# Tuning a minibinder against an N-acetyltransferase

The target was [ribosomal protein bS18]-alanine N-acetyltransferase from Burkholderiales.

Target sequence: MREVDVDDVMQIELAAYPFPWSAGNFNDSIRSGYFCRVGRDDGRLVGYFLMLMIIDEAHLLNITVDPALHGRGYGLALLEHVEACARAHDMASILLEVRPSNARALAIYERYGYKRIGTRRKYYPAPNNTREDAIVMRFKL

Starting binder sequence: MPFSGESSREERRRQLAIAAVRHMIRFMYDSGGVDLEYLYDMAYEEVEEFMSEEEFREFFEEVIEEVERR

All structures and binding outcomes here were computed, not measured.

## Step 1: S31W

Binder Ser31, on the first helix, lay against target Pro125 and hydrogen-bonded to target Arg131. Per the model, S31W probably lowered affinity, so the starting design remained the reference, the best design so far. The variant could not be placed reliably. This spot may have suited a polar side chain better than a bulky aromatic ring.

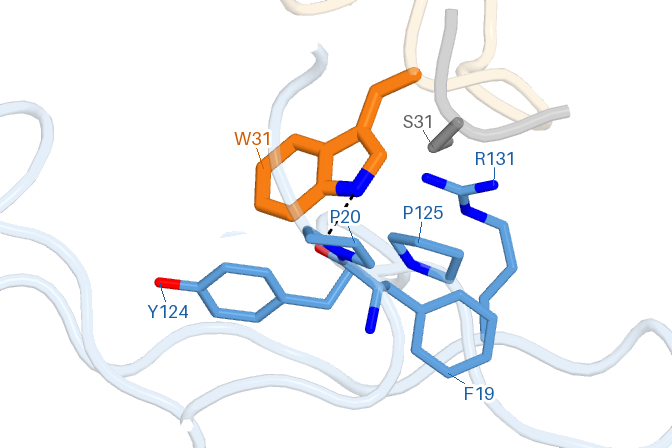
S31W, with the old side chain in gray, the new one in orange, and target residues including Pro125 and Arg131 in blue. Dashes in these pictures mark polar contacts in a single prediction; the text goes by what most predictions agree on, which may be fewer bonds.

## Step 2: A20V

Binder Ala20, on the first helix, only grazed target Leu52 and His59. My read of the prediction for A20V was probably no real difference in affinity, and the swap was not kept. Valine brushed target His59 and Arg120, apparently adding too little packing to matter.

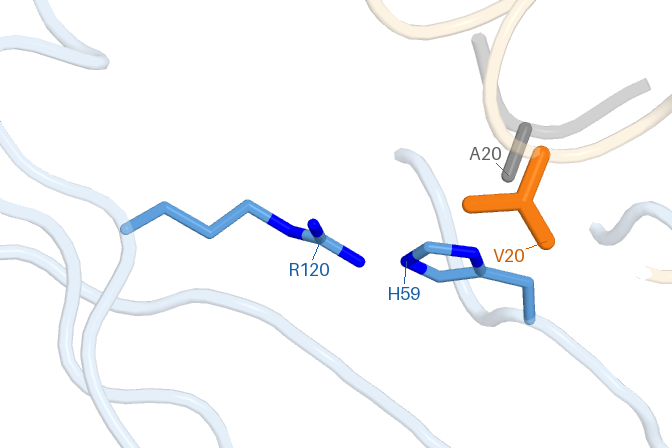
A20V beside target His59 and Arg120.

## Step 3: E46R

On the second helix, binder Glu46 formed a salt bridge with target Arg120. E46R was predicted to bind more loosely than the reference and was dropped. No dependable pose emerged, but the charge reversal plausibly turned an attraction into repulsion between arginines.

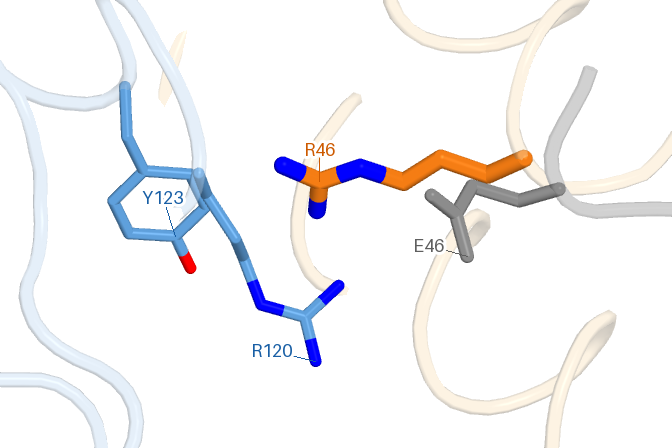
E46R with target Arg120 and Tyr123.

## Step 4: G33L

Binder Gly33, in the loop after the first helix, made glancing contact with target Asn129 and Arg131. The G33L variant lost predicted affinity and was set aside. Its placement was uncertain. Glycine permits backbone angles that other residues resist, so leucine may have strained the turn or crowded the target.

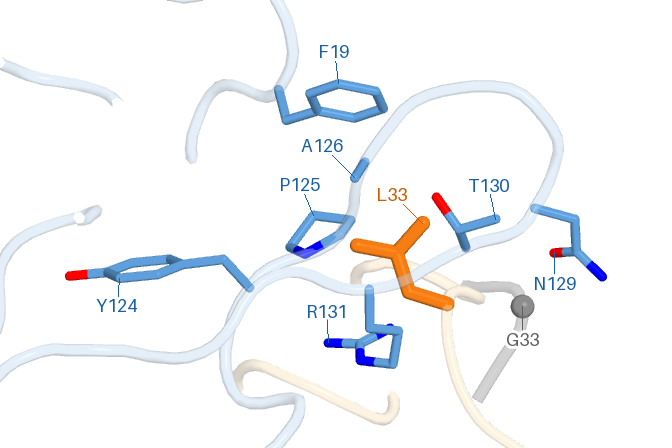
G33L laid onto the reference pose, with nearby target residues including Asn129 and Arg131.

## Step 5: S31V

This swap put valine in place of binder Ser31, the partner of target Pro125 and Arg131. Modeling suggested that, upon S31V, the binder lost affinity, so the reference stood. The new contacts were unresolved. Valine is much smaller than tryptophan, hinting that the shared problem was a largely hydrophobic side chain replacing a polar one.

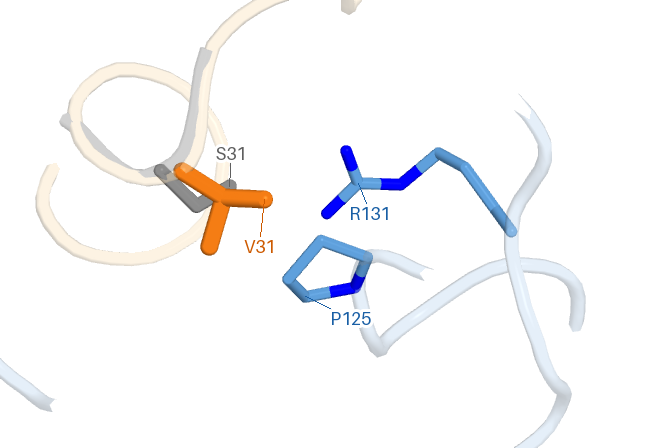
S31V overlaid on the reference pose near target Pro125 and Arg131.

## Step 6: L16Q and R70N

Binder Leu16, on the first helix, rested against target Ile54 and Glu57. The binder's terminal Arg70 formed a salt bridge with target Asp28 and a hydrogen bond to the backbone of target Gly24.

With L16Q and R70N in place, predicted binding fell, and neither was kept. The model found no convincing arrangement. Losing either the hydrophobic contact or the charge pair could have been responsible.

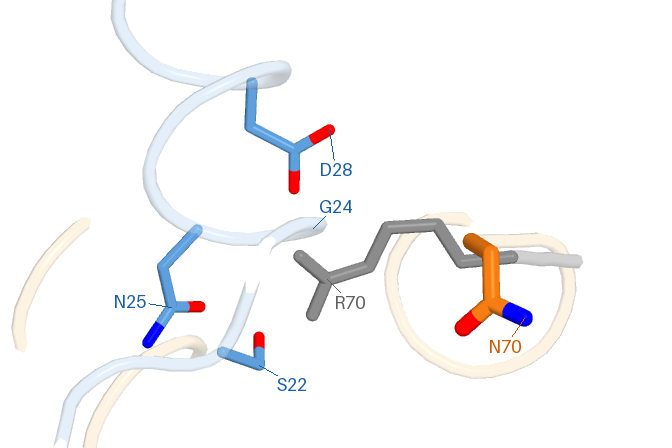
R70N laid onto the reference pose, with target Ser22, Gly24, Asn25 and Asp28.

## Step 7: F27A, M42Q and E46Q

Binder Phe27, on the first helix, nestled among target Trp21, Tyr123 and Tyr124. On the binder's second helix, Met42 skimmed target Arg121 and Glu46 paired with target Arg120.

Per the model, these swaps together probably lowered affinity, and they were discarded. No trustworthy pose was available. Alanine was presumably too short to reach the aromatic rings, and glutamine lacked the charge for a salt bridge, but the effects could not be separated.

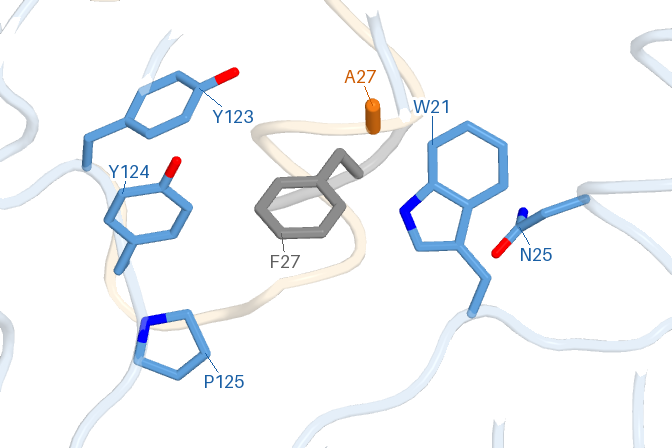
F27A among target residues including Trp21, Tyr123 and Tyr124.

## Step 8: L16I, S31Q and Y38E

Binder Leu16 touched target Ile54 and Glu57, while binder Ser31 met target Pro125 and Arg131. Binder Tyr38, on the second helix, leaned on target Lys122 and hydrogen-bonded to the backbone of target Arg121.

My read of the modeled result was probably a gain in affinity, and this variant became the reference.

The pose shifted. Binder Ile16 kept leucine's partners and added target Ile55. Binder Gln31, polar like the serine before it, lightly touched target Pro20, Trp21 and Asn25, while binder Glu38 had no lasting partner. Binder His23 gained a hydrogen bond to target Tyr34 and packing against target Leu52. Binder Phe27 left target Tyr123 and Tyr124 for target Asn25, and the backbone of binder Gly32 released target Arg131. The new seating may have outweighed the lost contacts, though no single swap could take the credit.

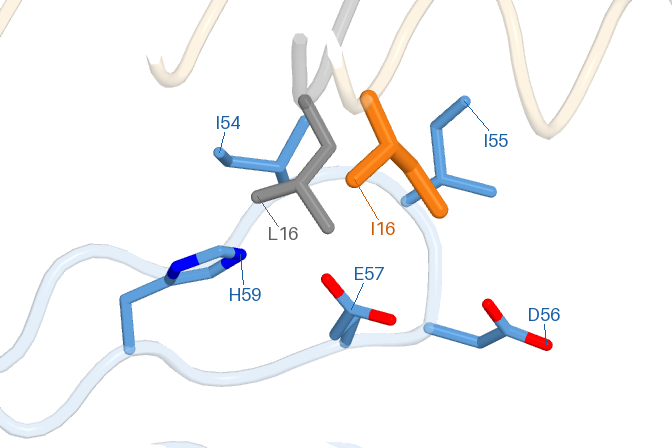
L16I with target residues including Ile54, Ile55 and Glu57.

## Step 9: D30K and V34I

In the shifted pose, binder Asp30 on the first helix sat near target Asp28, another negative charge. Binder Val34, in the loop, had no consistent contact.

With D30K and V34I, the binder was predicted to be tighter than the reference, which it replaced. Binder Lys30 grazed target Ser22, Gly24, Asn25 and Asp28, and binder Ile34 just reached target Arg131. Binder Arg26 gained a salt bridge to target Asp28, and the backbone of binder Phe27 hydrogen-bonded to target Asn25. Relief of charge repulsion was a plausible reason, although the larger loop residue may also have contributed.

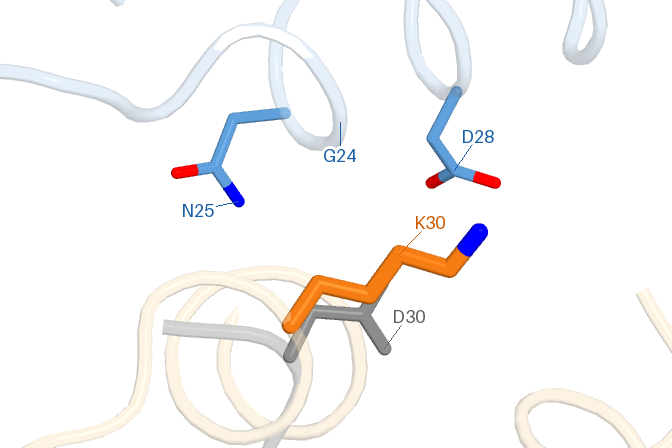
D30K beside target Gly24, Asn25 and Asp28.

## Step 10: Q15I and F27R

Binder Gln15, on the first helix, lay against target Ile55. Binder Phe27 contacted target Trp21 and Asn25, with a backbone hydrogen bond to the latter.

The variant carrying Q15I and F27R gained predicted affinity and became the reference. Binder Ile15 stayed on target Ile55. Binder Arg27 kept the backbone bond and the contact with target Trp21, and added a hydrogen bond to target Tyr123. Binder Gln31 also bonded to the backbone of target Phe19. Isoleucine may have better matched its hydrophobic neighbor, while arginine offered both a long stem for packing and a polar tip. Either could have helped.

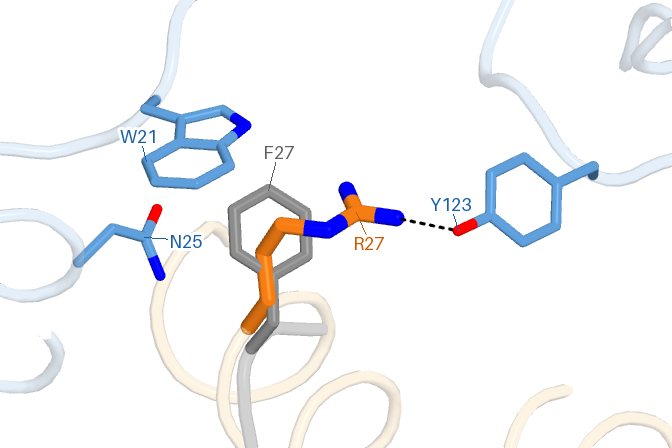
F27R with target Trp21, Asn25 and Tyr123.

## Step 11: K30Q, I34L and M42G

By now, binder Lys30 made a backbone hydrogen bond to target Ser22, binder Ile34 rested on target Arg131, and binder Met42 lay against target Tyr123.

Modeling suggested that, upon these swaps, the binder lost a great deal of affinity, and none was retained. Binder Gln30 hydrogen-bonded to target Asn25 and Asp28, and binder Leu34 still met target Arg131, but binder Gly42 lost touch with the target. Glycine removes packing and tends to destabilize helices, making it a suspect alongside the missing positive charge.

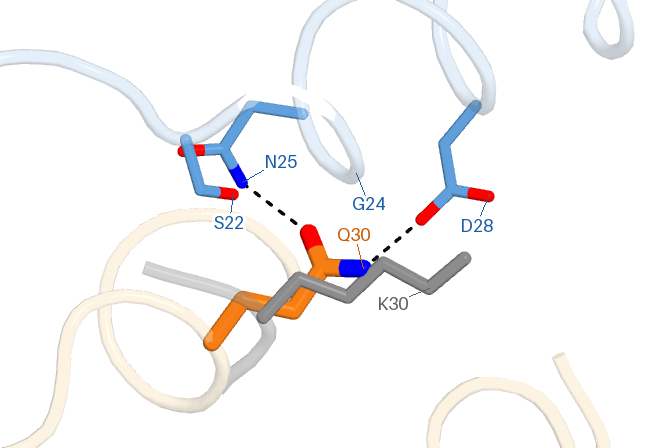
K30Q near target Ser22, Gly24, Asn25 and Asp28.

## Step 12: R12M and E38A

Binder Arg12, early in the first helix, lay on target Ile55 and formed salt bridges with target Asp56 and Glu57. Binder Glu38 scarcely reached target Arg131.

With R12M and E38A in place, computed binding fell sharply, leaving the reference unchanged. The binder's position was unclear. Methionine cannot form salt bridges, so R12M seemed the likelier cause, though it was not tested alone.

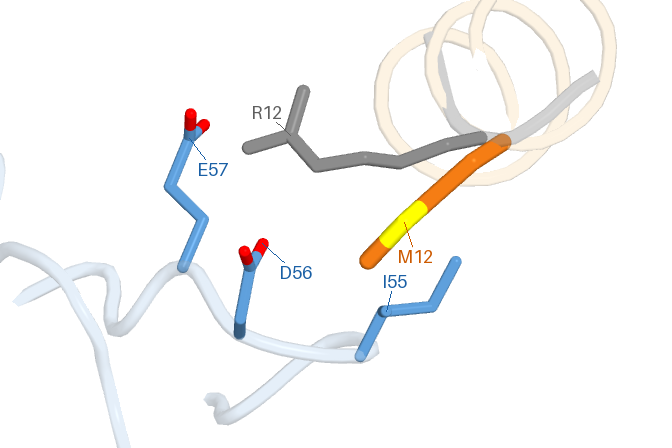
R12M overlaid on the reference pose beside target Ile55, Asp56 and Glu57.

## Step 13: R12G and A19E

These swaps replaced binder Arg12, which paired with target Asp56 and Glu57, and binder Ala19, which sat against target Ile54 farther along the same helix.

Per the model, R12G with A19E probably lowered affinity greatly, and both were dropped. No reliable pose was found. The pair removed a positive charge facing acidic residues and put a larger, negative side chain at a hydrophobic contact, and either change might have been costly.

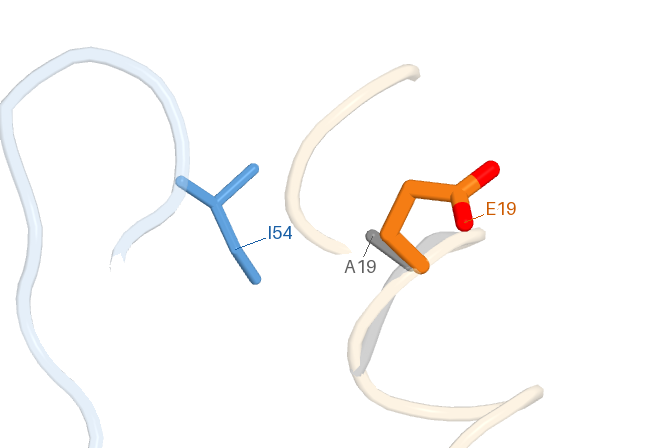
A19E laid onto the reference pose next to target Ile54.

## Step 14: R26Q

In the reference, binder Arg26 on the first helix hydrogen-bonded to target Ser32. My read of the prediction for R26Q was probably a gain in affinity, making it the new reference.

Binder Gln26 only brushed target Asn25 and Tyr34, but binder Lys30, a helical turn away, gained packing and a salt bridge with target Asp28. Removing a neighboring positive charge may have freed the lysine to settle there, so the benefit was possibly indirect.

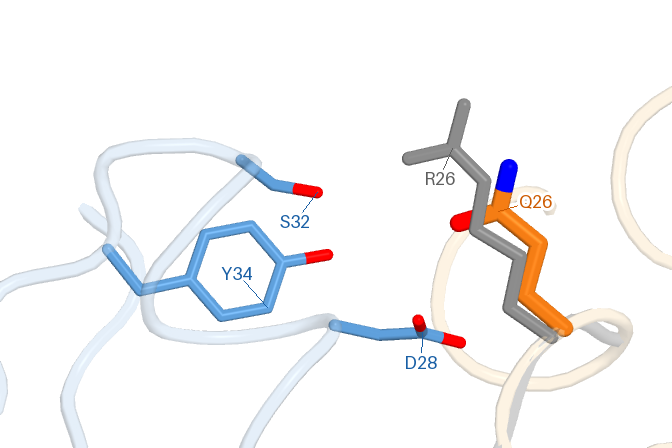
R26Q with target Asp28, Ser32 and Tyr34.

## Step 15: K30D and D41E

Binder Lys30 now lay against target Gly24 and paired with target Asp28. Binder Asp41, on the second helix, had no stable target contact.

With K30D and D41E, the binder was predicted to be far looser than the reference, which stayed. Binder Asp30 hydrogen-bonded to target Ser22 and Asn25, while binder Glu41 remained unengaged. Binder His23 traded target Leu52 for target Trp21, binder Arg27 lost its backbone bond to target Asn25, and binder Gln31 came off target Trp21. Replacing a salt bridge with like charges was the most plausible cause.

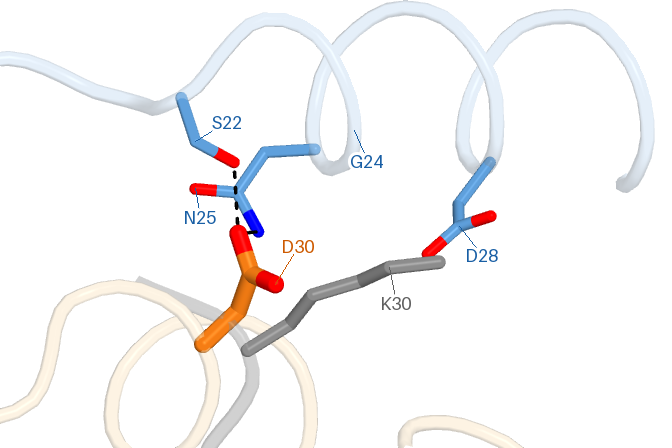
K30D beside target Ser22, Gly24, Asn25 and Asp28.

## Step 16: I34D and E45K

Binder Ile34 rested on target Arg131, and binder Glu45, on the second helix, formed a salt bridge with target Arg121.

The variant carrying I34D and E45K lost much of its predicted affinity and was rejected. Its contacts could not be assigned with confidence. Lysine may have repelled target Arg121, while aspartate, despite complementing target Arg131 in charge, may have sacrificed useful packing.

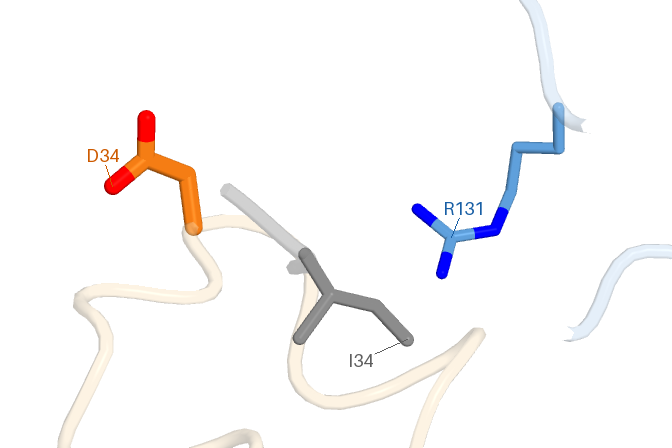
I34D overlaid on the reference pose near target Arg131.

## The resulting design

The best design came from step 14 and carried Q15I, L16I, R26Q, F27R, D30K, S31Q, V34I and Y38E. It was predicted to bind far better than the start, with a confidently modeled interface.

Final binder sequence: MPFSGESSREERRRIIAIAAVRHMIQRMYKQGGIDLEELYDMAYEEVEEFMSEEEFREFFEEVIEEVERR

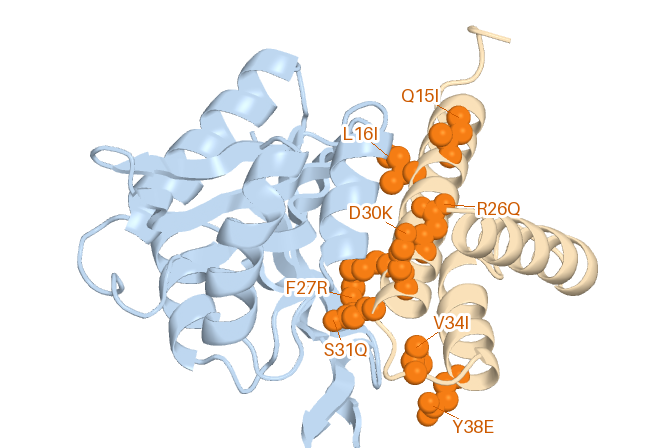
The final complex, with the target in pale blue, the binder in pale orange and side chains that differ from the start as orange spheres.

## What this target wants from a binder

The predictions favored complementary charges: binder Arg12 against target Asp56 and Glu57, binder Lys30 and Arg70 against target Asp28, and binder Glu45 and Glu46 against target Arg121 and Arg120, respectively.

They also favored hydrophobic packing, with binder Ile15, Ile16 and Ala19 covering target Ile54 and Ile55, binder Met24, Met28 and Met42 around target Tyr123, and binder Ile34 along target Arg131. Other positions suited side chains that both pack and hydrogen-bond: binder His23 at target Tyr34, and binder Arg27 and Gln31 around target Trp21. At binder position 26, neutral glutamine was preferred to arginine.

Single swaps in the binder argued against tryptophan or valine at 31, leucine at 33 and arginine at 46. Combined swaps, whose individual effects were less certain, argued against losing the charge at 12, reversing it at 45, putting acids at 19, 30 or 34, and cutting back the side chains at 27 or 42.